# Antibody substitutions against a RelE/ParE family toxin

The target is a type II toxin-antitoxin system RelE/ParE family toxin from Hyphomicrobiales.

Target sequence: MKHRLTPKADTDIAGILRSTRKMFGPQQVLAYAKIISDGIDMVASDPNRVNCRVQDDVGAGVKSFHLEHVSARKGSASHQLFFVLKPDEDGQEEVVILSVLHDRMTPRRRLARVLRDEEVELPTASDPRR

Starting antibody Fv, with heavy (H:) and light (L:) chains each numbered sequentially: VH: QVQLTESGPGLVAPSQSLSITCTVSGFERTYPQDHWVRQPPGKGLEWLVVIFLGNFTLYNSALKSRLSISKDNSKSQVFLKMNSLQTDDTAMYYCARQQSGYYWGQGTTLTVSS VL: DIELTQSPATLSVTPGDSVSLSCRASQSVNNNNHWYQQKSHESPRLLIKYVSTLESGIPSRFSGSGSGTDFTLSINSVETEDFGMYFCQQDFLMPPTFGGGTKLEIK

Predicted starting complex, target first:
Amino acid sequence: MKHRLTPKADTDIAGILRSTRKMFGPQQVLAYAKIISDGIDMVASDPNRVNCRVQDDVGAGVKSFHLEHVSARKGSASHQLFFVLKPDEDGQEEVVILSVLHDRMTPRRRLARVLRDEEVELPTASDPRR
Amino acid sequence: QVQLTESGPGLVAPSQSLSITCTVSGFERTYPQDHWVRQPPGKGLEWLVVIFLGNFTLYNSALKSRLSISKDNSKSQVFLKMNSLQTDDTAMYYCARQQSGYYWGQGTTLTVSS
Amino acid sequence: DIELTQSPATLSVTPGDSVSLSCRASQSVNNNNHWYQQKSHESPRLLIKYVSTLESGIPSRFSGSGSGTDFTLSINSVETEDFGMYFCQQDFLMPPTFGGGTKLEIK
């Protein structure tokens, strides 16, 4: 399936790799960059796989994929891909990678702007600050 | 199939700059790491630089002050610039795309000669 | 940097012989060892990835083995098109590094 990254997703990935270099040295950057790339390819090949979890409380049609499933080793990664399926310019479905977030981050708050930019409907709430 | 093709100046005088373009063709929506590697005549392979997702880059530490890499995703191109060329920079210059191992371009020859 | 030492530097054989090429790493690279063939005036071609996985389109006479620091490329019954240079690579740690190569030549 056709796929693309949002500007937010690109910025997130650059930050993750920069942090990986700082914390673990440049040697680990290759390994983690490969995990991220392989995770994107897995989502693009089958966005409905078992490990793609529904995240409708974040936004309509939003799903997540935890990067630990790239290697099938629990704890091998600490980030998740957040994505949606949208029609492209030709009306064909494409996977849009919205963001890449650390496990400890709150997706609803972190994704609000990219969801608006991608015209994804946010969850209905009486007070959207929540 | 992904194919990589390098283009560059061929012959350059010492102290000048090299600019080489790698054009990638095939199905291009994946975000792999792209590398530059050189091979002096009759010698081994020397890694130069990698560019990752998000334009994050790492350089060969011995050459870092003379190298820069950039890309244009809309044209599927990766660019290498190398400053202050000397005769020992004479080599075949390859771009390579990393997936499982490297997939190599055909290479472009640089000769640095006075 | 991880140094890869290839041996022998040159291997002279007759077509039909079986050969083994050695690559030794200065420290463990786990299974992140790859093999490339480079014929005269050509770019390198990936033969084997991750120690032992044969790349699509590569003849089954090529095989790889090893782990950690010691890796072997084997060619069962060398054919005339196999003569050329063979390089090993590690991409476990930065910077990625290559061996000095083994030249396989006709006796």
């Amino acid at each position: 399936m056709k796929h693309r990254l949002t500007p937010k997703a690109d910025t997130d990935i650059a930050g993750i790799l920069r942090s990986t270099r700082k914390m673990f040295g440049p040697q680990q950057v290759l390994a983690y960059a490969k995990i991220i790339s392989d995770g994107i390819d897995m989502v693009a090949s089958d966005p409905n796989r078992v490990n793609c979890r529904v995240q409708d409380d974040v936004g309509a049609g939003v799903k997540s994929f935890h990067l630990e499933h790239v290697s099938a080793r629990k704890g091998s990664a600490s980030h998740q891909l957040f994505f949606v399926l949208k029609p492209d310019e030709d009306g064909q479905e494409e996977v849009v990678i919205l963001s890449v977030l650390h496990d400890r981050m709150t997706p609803r708050r972190r994704l609000a702007r990219v969801l608006r930019d991608e015209e994804v409907e946010l969850p209905t709430a009486s007070d959207p600050r929540r | 199939q992904v194919q990589l093709t390098e283009s560059g100046p061929g012959l350059v005088a010492p102290s000048q700059s090299l600019s080489i373009t790698c054009t990638v063709s095939g199905f291009e929506r994946t975000y792999p790491q792209d590398h530059w590697v050189r091979q002096p005549p009759g010698k081994g392979l020397e890694w130069l630089v990698v560019i990752f997702l998000g334009n994050f880059t790492l350089y060969n530490s011995a050459l870092k002050s003379r190298l820069s890499i950039s890309k244009d995703n809309s044209k599927s191109q990766v660019f290498l610039k190398m400053n202050s060329l000397q005769t020992d920079d004479t080599a075949m210059y390859y771009c390579a795309r990393q997936q499982s191992g490297y997939y190599w371009g055909q290479g472009t020859t640089l000769t640095v000669s006075s | 940097d991880i140094e890869l030492t290839q041996s022998p530097a040159t291997l002279s054989v007759t077509p039909g012989d079986s050969v083994s090429l050695s690559c030794r790493a200065s420290q463990s690279v786990n299974n992140n060892n790859h093999w490339y063939q480079q014929k005269s005036h050509e770019s390198p071609r990936l033969l084997i990835k991750y120690v032992s996985t044969l790349e699509s389109g590569i003849p089954s006479r090529f095989s790889g083995s090893g782990s950690g620091t010691d890796f072997t490329l084997s060619i069962n019954s060398v054919e005339t098109e196999d003569f050329g240079m063979y390089f090993c690579q590690q991409d476990f740690l930065m910077p990625p590094t290559f061996g000095g190569g083994t030249k396989l030549e006709i006796k």

All structures and binding outcomes here are computed predictions, untested by experiment.

## H:Leu58Pro

Would you expect H:Leu58Pro to help the antibody engage the target? No, it is predicted to hinder engagement.

In CDR-H2, H:Leu58 packs against target Arg21, Pro26 and Val29. With proline, no reliable binding arrangement emerges, perhaps because its ring shortens the hydrophobic reach and constrains the backbone.

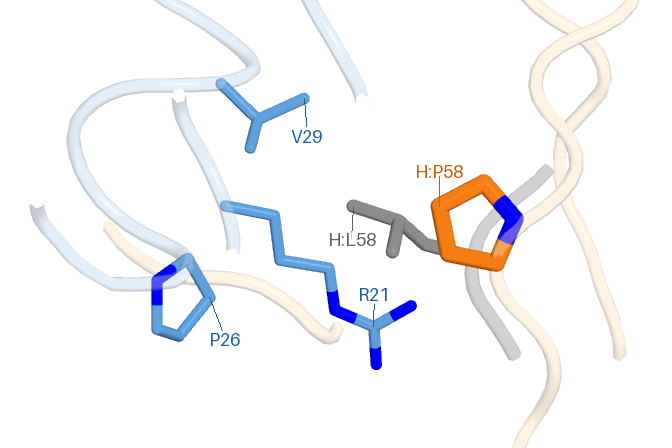
H:Leu58Pro (old side chain gray, new orange) with target Arg21, Pro26 and Val29 (blue). Each close-up shows one of several predicted models, with close polar atoms joined by dashes; the description keeps to bonds found in a majority of the models.

## H:Leu58Asn

Is H:Leu58Asn better, worse or a tie? Worse, by prediction.

Again the complex cannot be placed with confidence. Asparagine is roughly leucine's size but polar, suggesting that target Pro26 and Val29 favor a nonpolar partner.

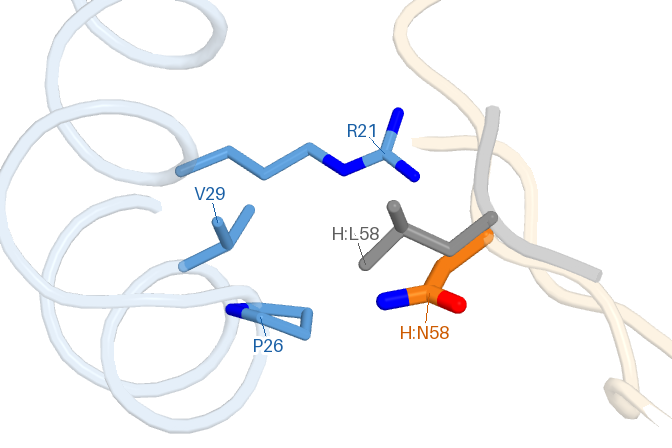
H:Leu58Asn, overlaid on the parent's pose, with target Arg21, Pro26 and Val29.

## H:Tyr31Asn

Should H:Tyr31Asn go into affinity maturation? It is optional; predicted binding hardly changes.

In CDR-H1, tyrosine rests on target Leu5, while asparagine only grazes Ser37 and Asp41. The aromatic contact appears dispensable, and the parent sequence stays.

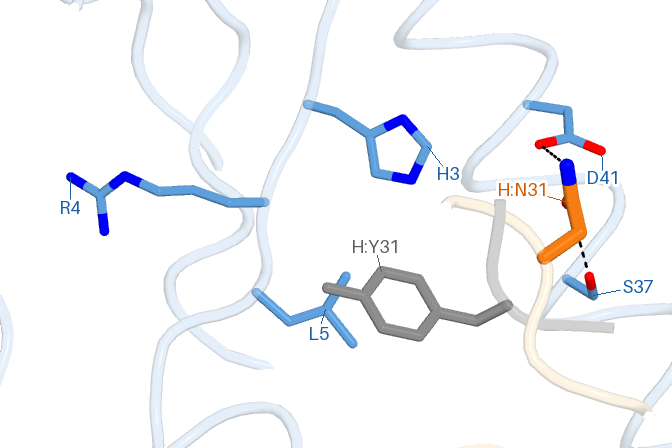
H:Tyr31Asn with target His3, Arg4, Leu5, Ser37 and Asp41.

## H:Tyr31Ser + L:Met94Ala

Will H:Tyr31Ser + L:Met94Ala bind worse? No, it is predicted to bind better, and becomes the parent sequence.

H:Ser31 makes no persistent contact, and H:Arg29 loses its backbone hydrogen bond to target His3. In CDR-L3, methionine packed against target Pro26, Gln27 and Leu30; alanine keeps Gln27 and adds a backbone-to-backbone hydrogen bond with it. A smaller side chain may let the backbones approach, though neither substitution can be credited alone.

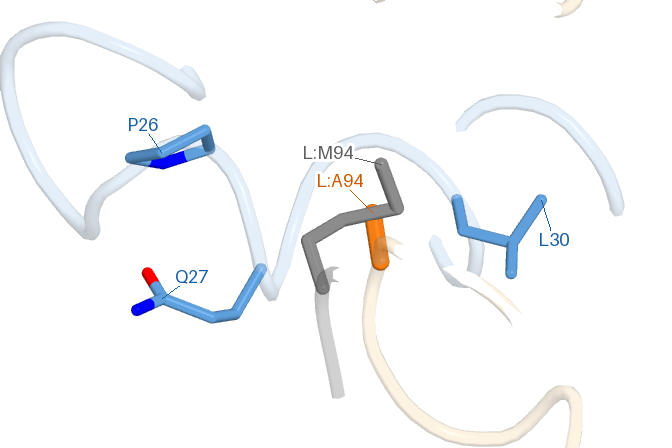
L:Met94Ala with target Pro26, Gln27 and Leu30.

## L:Asp91Val

Weaker or stronger with L:Asp91Val? Neither, in the model, so the parent sequence stands.

Both side chains merely brush target Leu30 from CDR-L3. Elsewhere, H:Arg29 gains a salt bridge to target Glu89 but nears the like-charged Arg4, and L:Tyr50 loses its hydrogen bond to target Lys34.

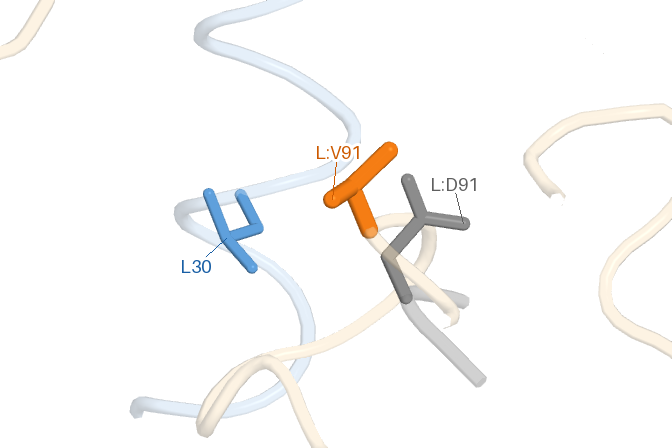
L:Asp91Val with target Leu30.

## H:Gly54Lys + H:Phe56Glu

Should we expect H:Gly54Lys + H:Phe56Glu to aid engagement? No, the pair is predicted to hinder it.

In CDR-H2, lysine packs on target Asp10 and Ala14, which glycine scarcely reached. Glutamate forms a salt bridge with target Arg18 but gives up phenylalanine's packing across Leu17, Arg18, Arg21 and Val29. An exposed ion pair may poorly replace that broad contact, although the lysine could also be responsible.

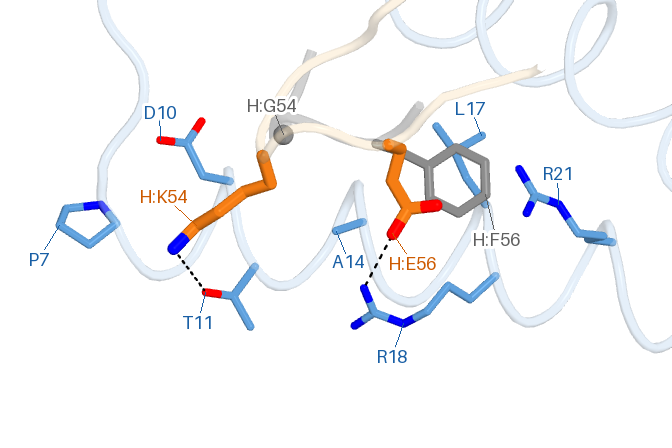
H:Gly54Lys + H:Phe56Glu with target Asp10, Ala14, Leu17, Arg18, Arg21 and neighbors.

## H:Phe56Lys

How would you tag H:Phe56Lys: better, worse or tie? Much worse, as modeled.

The aromatic ring is gone and no dependable pose remains. Lysine probably both sacrifices the packing and brings positive charge toward target Arg18 and Arg21.

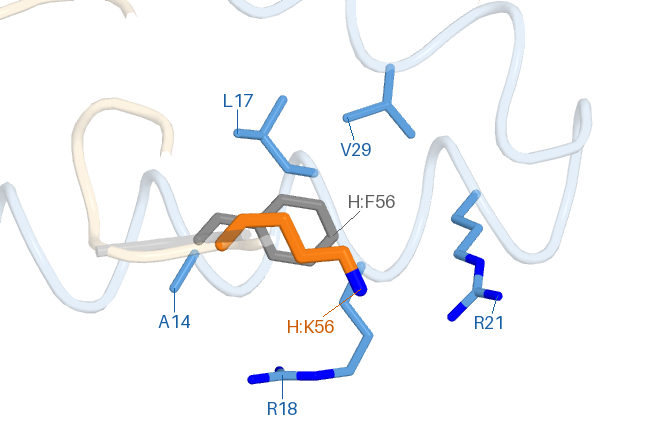
H:Phe56Lys with target Ala14, Leu17, Arg18, Arg21 and Val29.

## L:Pro96Leu

Does L:Pro96Leu belong in a maturation round? It is optional; computed binding is about equal, and proline stays.

Either nonpolar residue packs on target Leu30 from CDR-L3. L:Ala94 loses its hydrogen bond and packing with target Gln27, so those contacts seem not to be essential here.

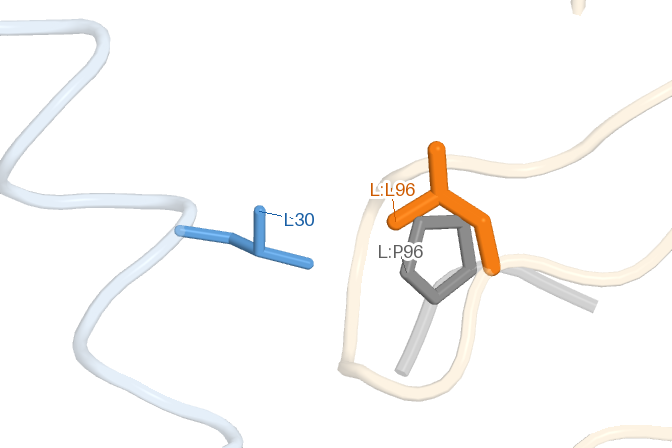
L:Pro96Leu with target Leu30.

## H:Pro32Leu + H:Leu58Met

Is H:Pro32Leu + H:Leu58Met going to bind worse? Yes, worse binding is predicted.

In CDR-H1, proline only skims target Ser37, whereas leucine packs on Ile13, Ile36 and Ser37. At H:58, methionine trades target Val29 for Pro26. The added contacts do not explain the decline; losing proline's rigidity or leucine's fit might.

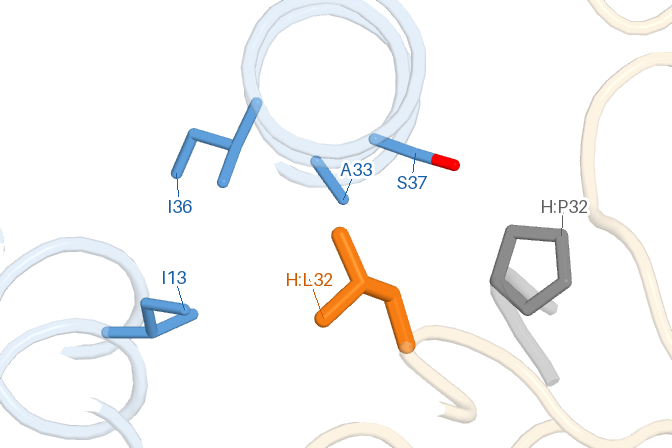
H:Pro32Leu with target Ile13, Ala33, Ile36 and Ser37.

## H:Thr57Pro

Does H:Thr57Pro make binding weaker or stronger? Stronger, by prediction, and this candidate becomes the parent sequence.

Both residues have only marginal contact with target Arg21. However, H:Ser31 gains a hydrogen bond to target His3, and H:Leu58 regains packing on Pro26. Proline may act indirectly, holding CDR-H2 in a favorable shape.

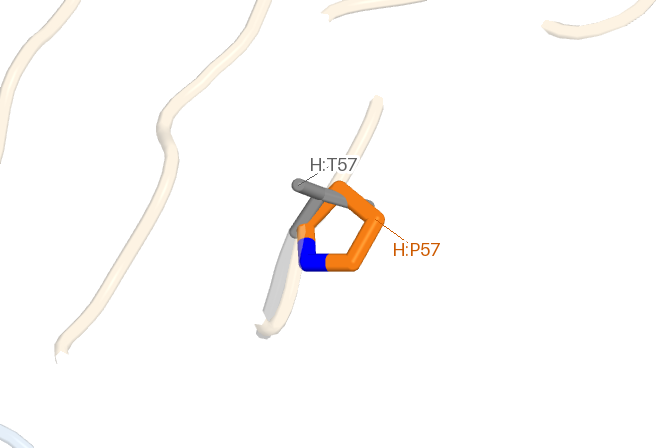
H:Thr57Pro, with no target residue near enough to draw.

## H:Leu53Phe + H:Phe56Gly

Would you expect H:Leu53Phe + H:Phe56Gly to help? No, it is predicted to hinder engagement severely.

At H:53 in CDR-H2, phenylalanine extends the packing from target Ile13 to Leu17 and Ala33. H:Gly56 offers only a backbone hydrogen bond to target Arg21. The binder shifts, separating H:Phe52 from target Leu30 and H:Ser31 from His3. Removing the ring at H:56 is a plausible cause, but crowding at H:53 could contribute.

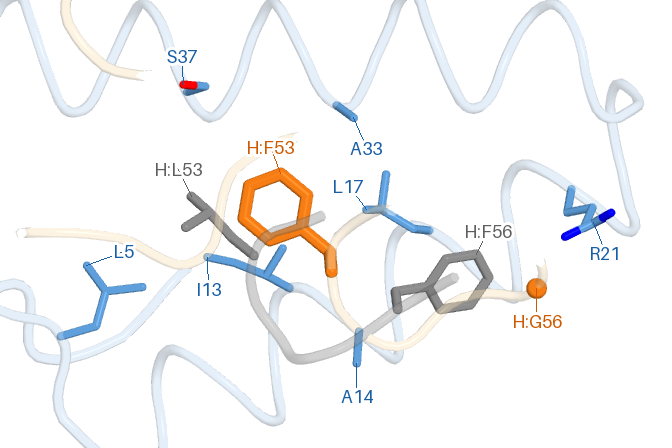
H:Leu53Phe + H:Phe56Gly with target Ile13, Leu17, Arg21, Ala33 and neighbors.

## H:Thr30His + H:Phe56Trp

Better, worse or tie for H:Thr30His + H:Phe56Trp? The prediction is worse.

In CDR-H1, histidine hydrogen-bonds to target Asp41, where threonine packed. Tryptophan covers the same residues as phenylalanine, yet H:Ser31 loses its bond to target His3, H:Leu58 leaves Pro26, and L:Tyr50 stops packing on Lys34. Either larger side chain may disturb the overall fit.

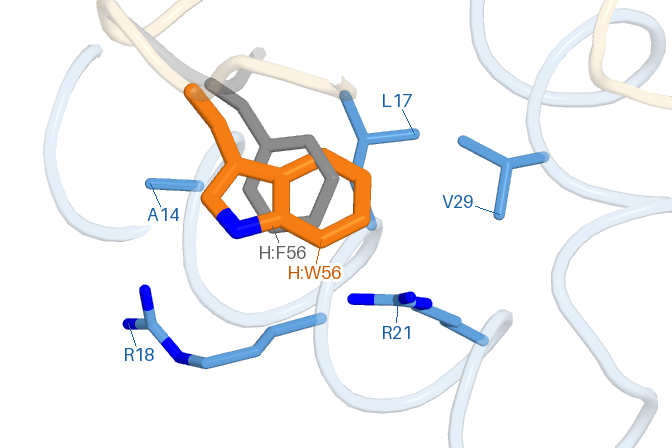
H:Phe56Trp with target Ala14, Leu17, Arg18, Arg21 and Val29.

## H:Ser31Arg + L:Phe92Ser

Should H:Ser31Arg + L:Phe92Ser advance to maturation? No; it is predicted to undermine binding badly.

H:Ser31 engaged target His3, Ser37 and Asp41, whereas arginine just grazes Asp10. In CDR-L3, serine keeps phenylalanine's faint contact with target Ala31 but not Leu30. Target Lys34 swaps L:Tyr50 for L:Asn32 and L:Asp91. Arginine may suit this site poorly, though the substitutions' effects cannot be separated.

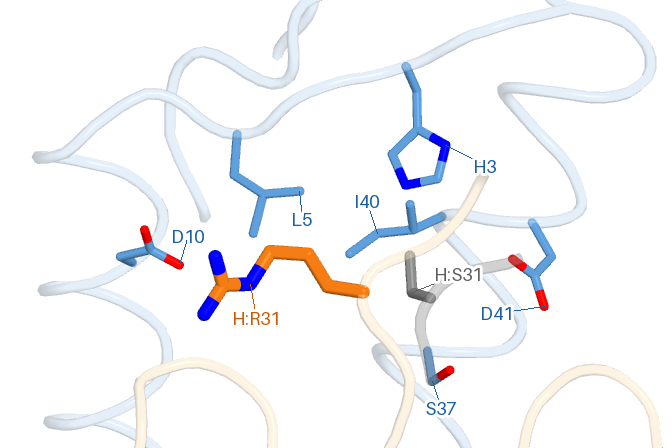
H:Ser31Arg with target His3, Leu5, Asp10, Ser37, Ile40 and Asp41.

## H:Gly54Asn

Will H:Gly54Asn bind worse? Yes, far worse in the model.

Glycine lies lightly against target Asp10, Ile13 and Ala14; asparagine skims only Asp10. H:Phe56 also loses target Val29, and H:Ser31 its bond to His3. The loop may need glycine's small size or backbone freedom to settle against the helix.

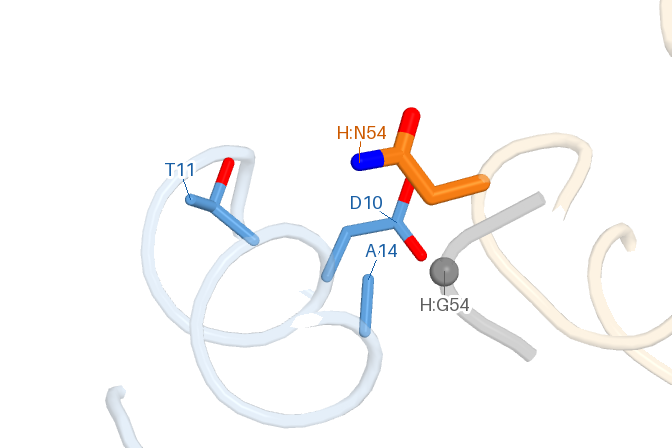
H:Gly54Asn with target Asp10, Thr11 and Ala14.

## L:Asp91Glu

Weaker or stronger with L:Asp91Glu? Neither, by prediction, so aspartate remains.

The longer acid still only brushes target Leu30, while L:Tyr50 loses its packing on Lys34. Together with the valine candidate, this suggests a tolerant, peripheral position.

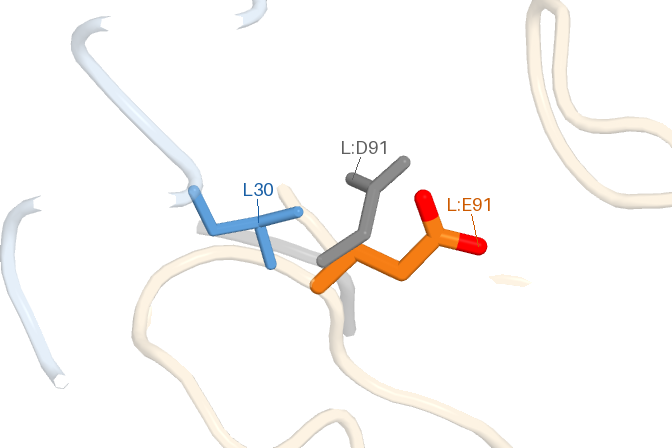
L:Asp91Glu with target Leu30.

## H:Gln33Trp

Would you expect H:Gln33Trp to aid engagement? Yes, it is predicted to help, and joins the parent sequence.

In CDR-H1, glutamine hydrogen-bonds to target Ser37. Tryptophan preserves that bond and adds packing on Leu30, Ala33, Lys34 and Ser37. Indole seems well suited, combining a hydrogen-bond donor with a broad face that covers the helix.

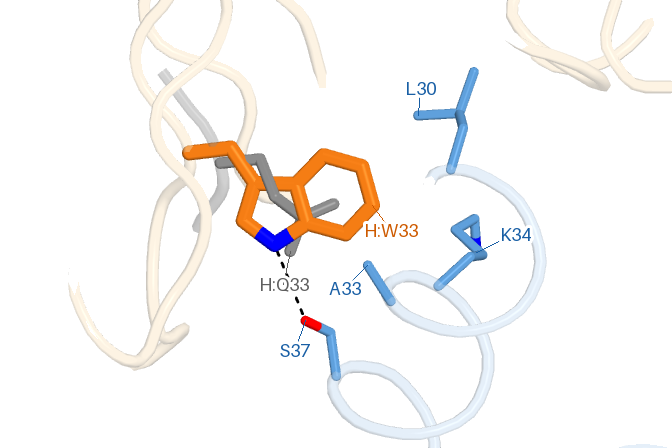
H:Gln33Trp with target Leu30, Ala33, Lys34 and Ser37.

## H:Arg29Leu + H:Gly54Lys

Is H:Arg29Leu + H:Gly54Lys better, worse or tied? Worse, as computed.

At H:29 in CDR-H1, a faint contact moves from target His3 to Lys2. H:Lys54 gains a backbone hydrogen bond to target Asp10, but H:Trp33 loses its bond to Ser37, and H:Phe52 leaves Leu17 and Val29. This fits a preference for glycine at H:54, without isolating it.

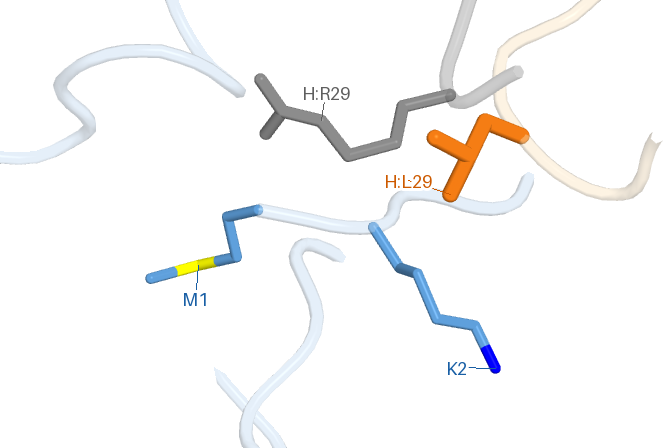
H:Arg29Leu with target Met1 and Lys2.

## The resulting antibody

The best candidate carries H:Tyr31Ser + H:Gln33Trp + H:Thr57Pro + L:Met94Ala. It is predicted to bind far better than the starting antibody, with a confidently modeled interface.

Final sequence: VH: QVQLTESGPGLVAPSQSLSITCTVSGFERTSPWDHWVRQPPGKGLEWLVVIFLGNFPLYNSALKSRLSISKDNSKSQVFLKMNSLQTDDTAMYYCARQQSGYYWGQGTTLTVSS VL: DIELTQSPATLSVTPGDSVSLSCRASQSVNNNNHWYQQKSHESPRLLIKYVSTLESGIPSRFSGSGSGTDFTLSINSVETEDFGMYFCQQDFLAPPTFGGGTKLEIK

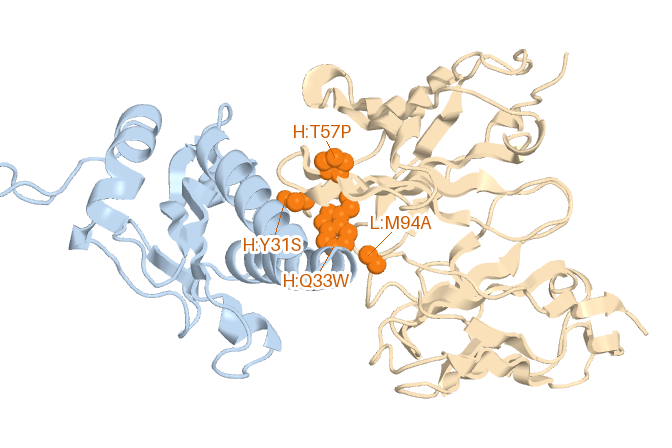
The final complex, with the target pale blue, the binder pale orange and substituted side chains as orange spheres.

## What this target wants

The predictions favor hydrophobic coverage of the target's helices. H:Phe52 covers Leu17, Val29, Leu30 and Ala33; H:Leu53 meets Ile13; H:Phe56 spans Ala14, Leu17, Arg18, Arg21 and Val29; and H:Leu58 meets Pro26 and Val29. Tryptophan at H:33 adds packing while keeping a hydrogen bond to target Ser37.

Around this core, the models favor glycine at H:54 and proline at H:57. Small residues at H:31 and L:94, favored as a pair, hydrogen-bond to target His3 and Gln27, respectively. L:Tyr50 packs on target Lys34, L:Leu93 on Gln27 and L:Pro96 on Leu30, while L:91 and L:96 tolerate the changes tried.

The predictions argue against replacing H:Phe56, especially with lysine, putting proline or asparagine at H:58, or adding a side chain at H:54. A new salt bridge or extra local packing is no assurance of better predicted binding.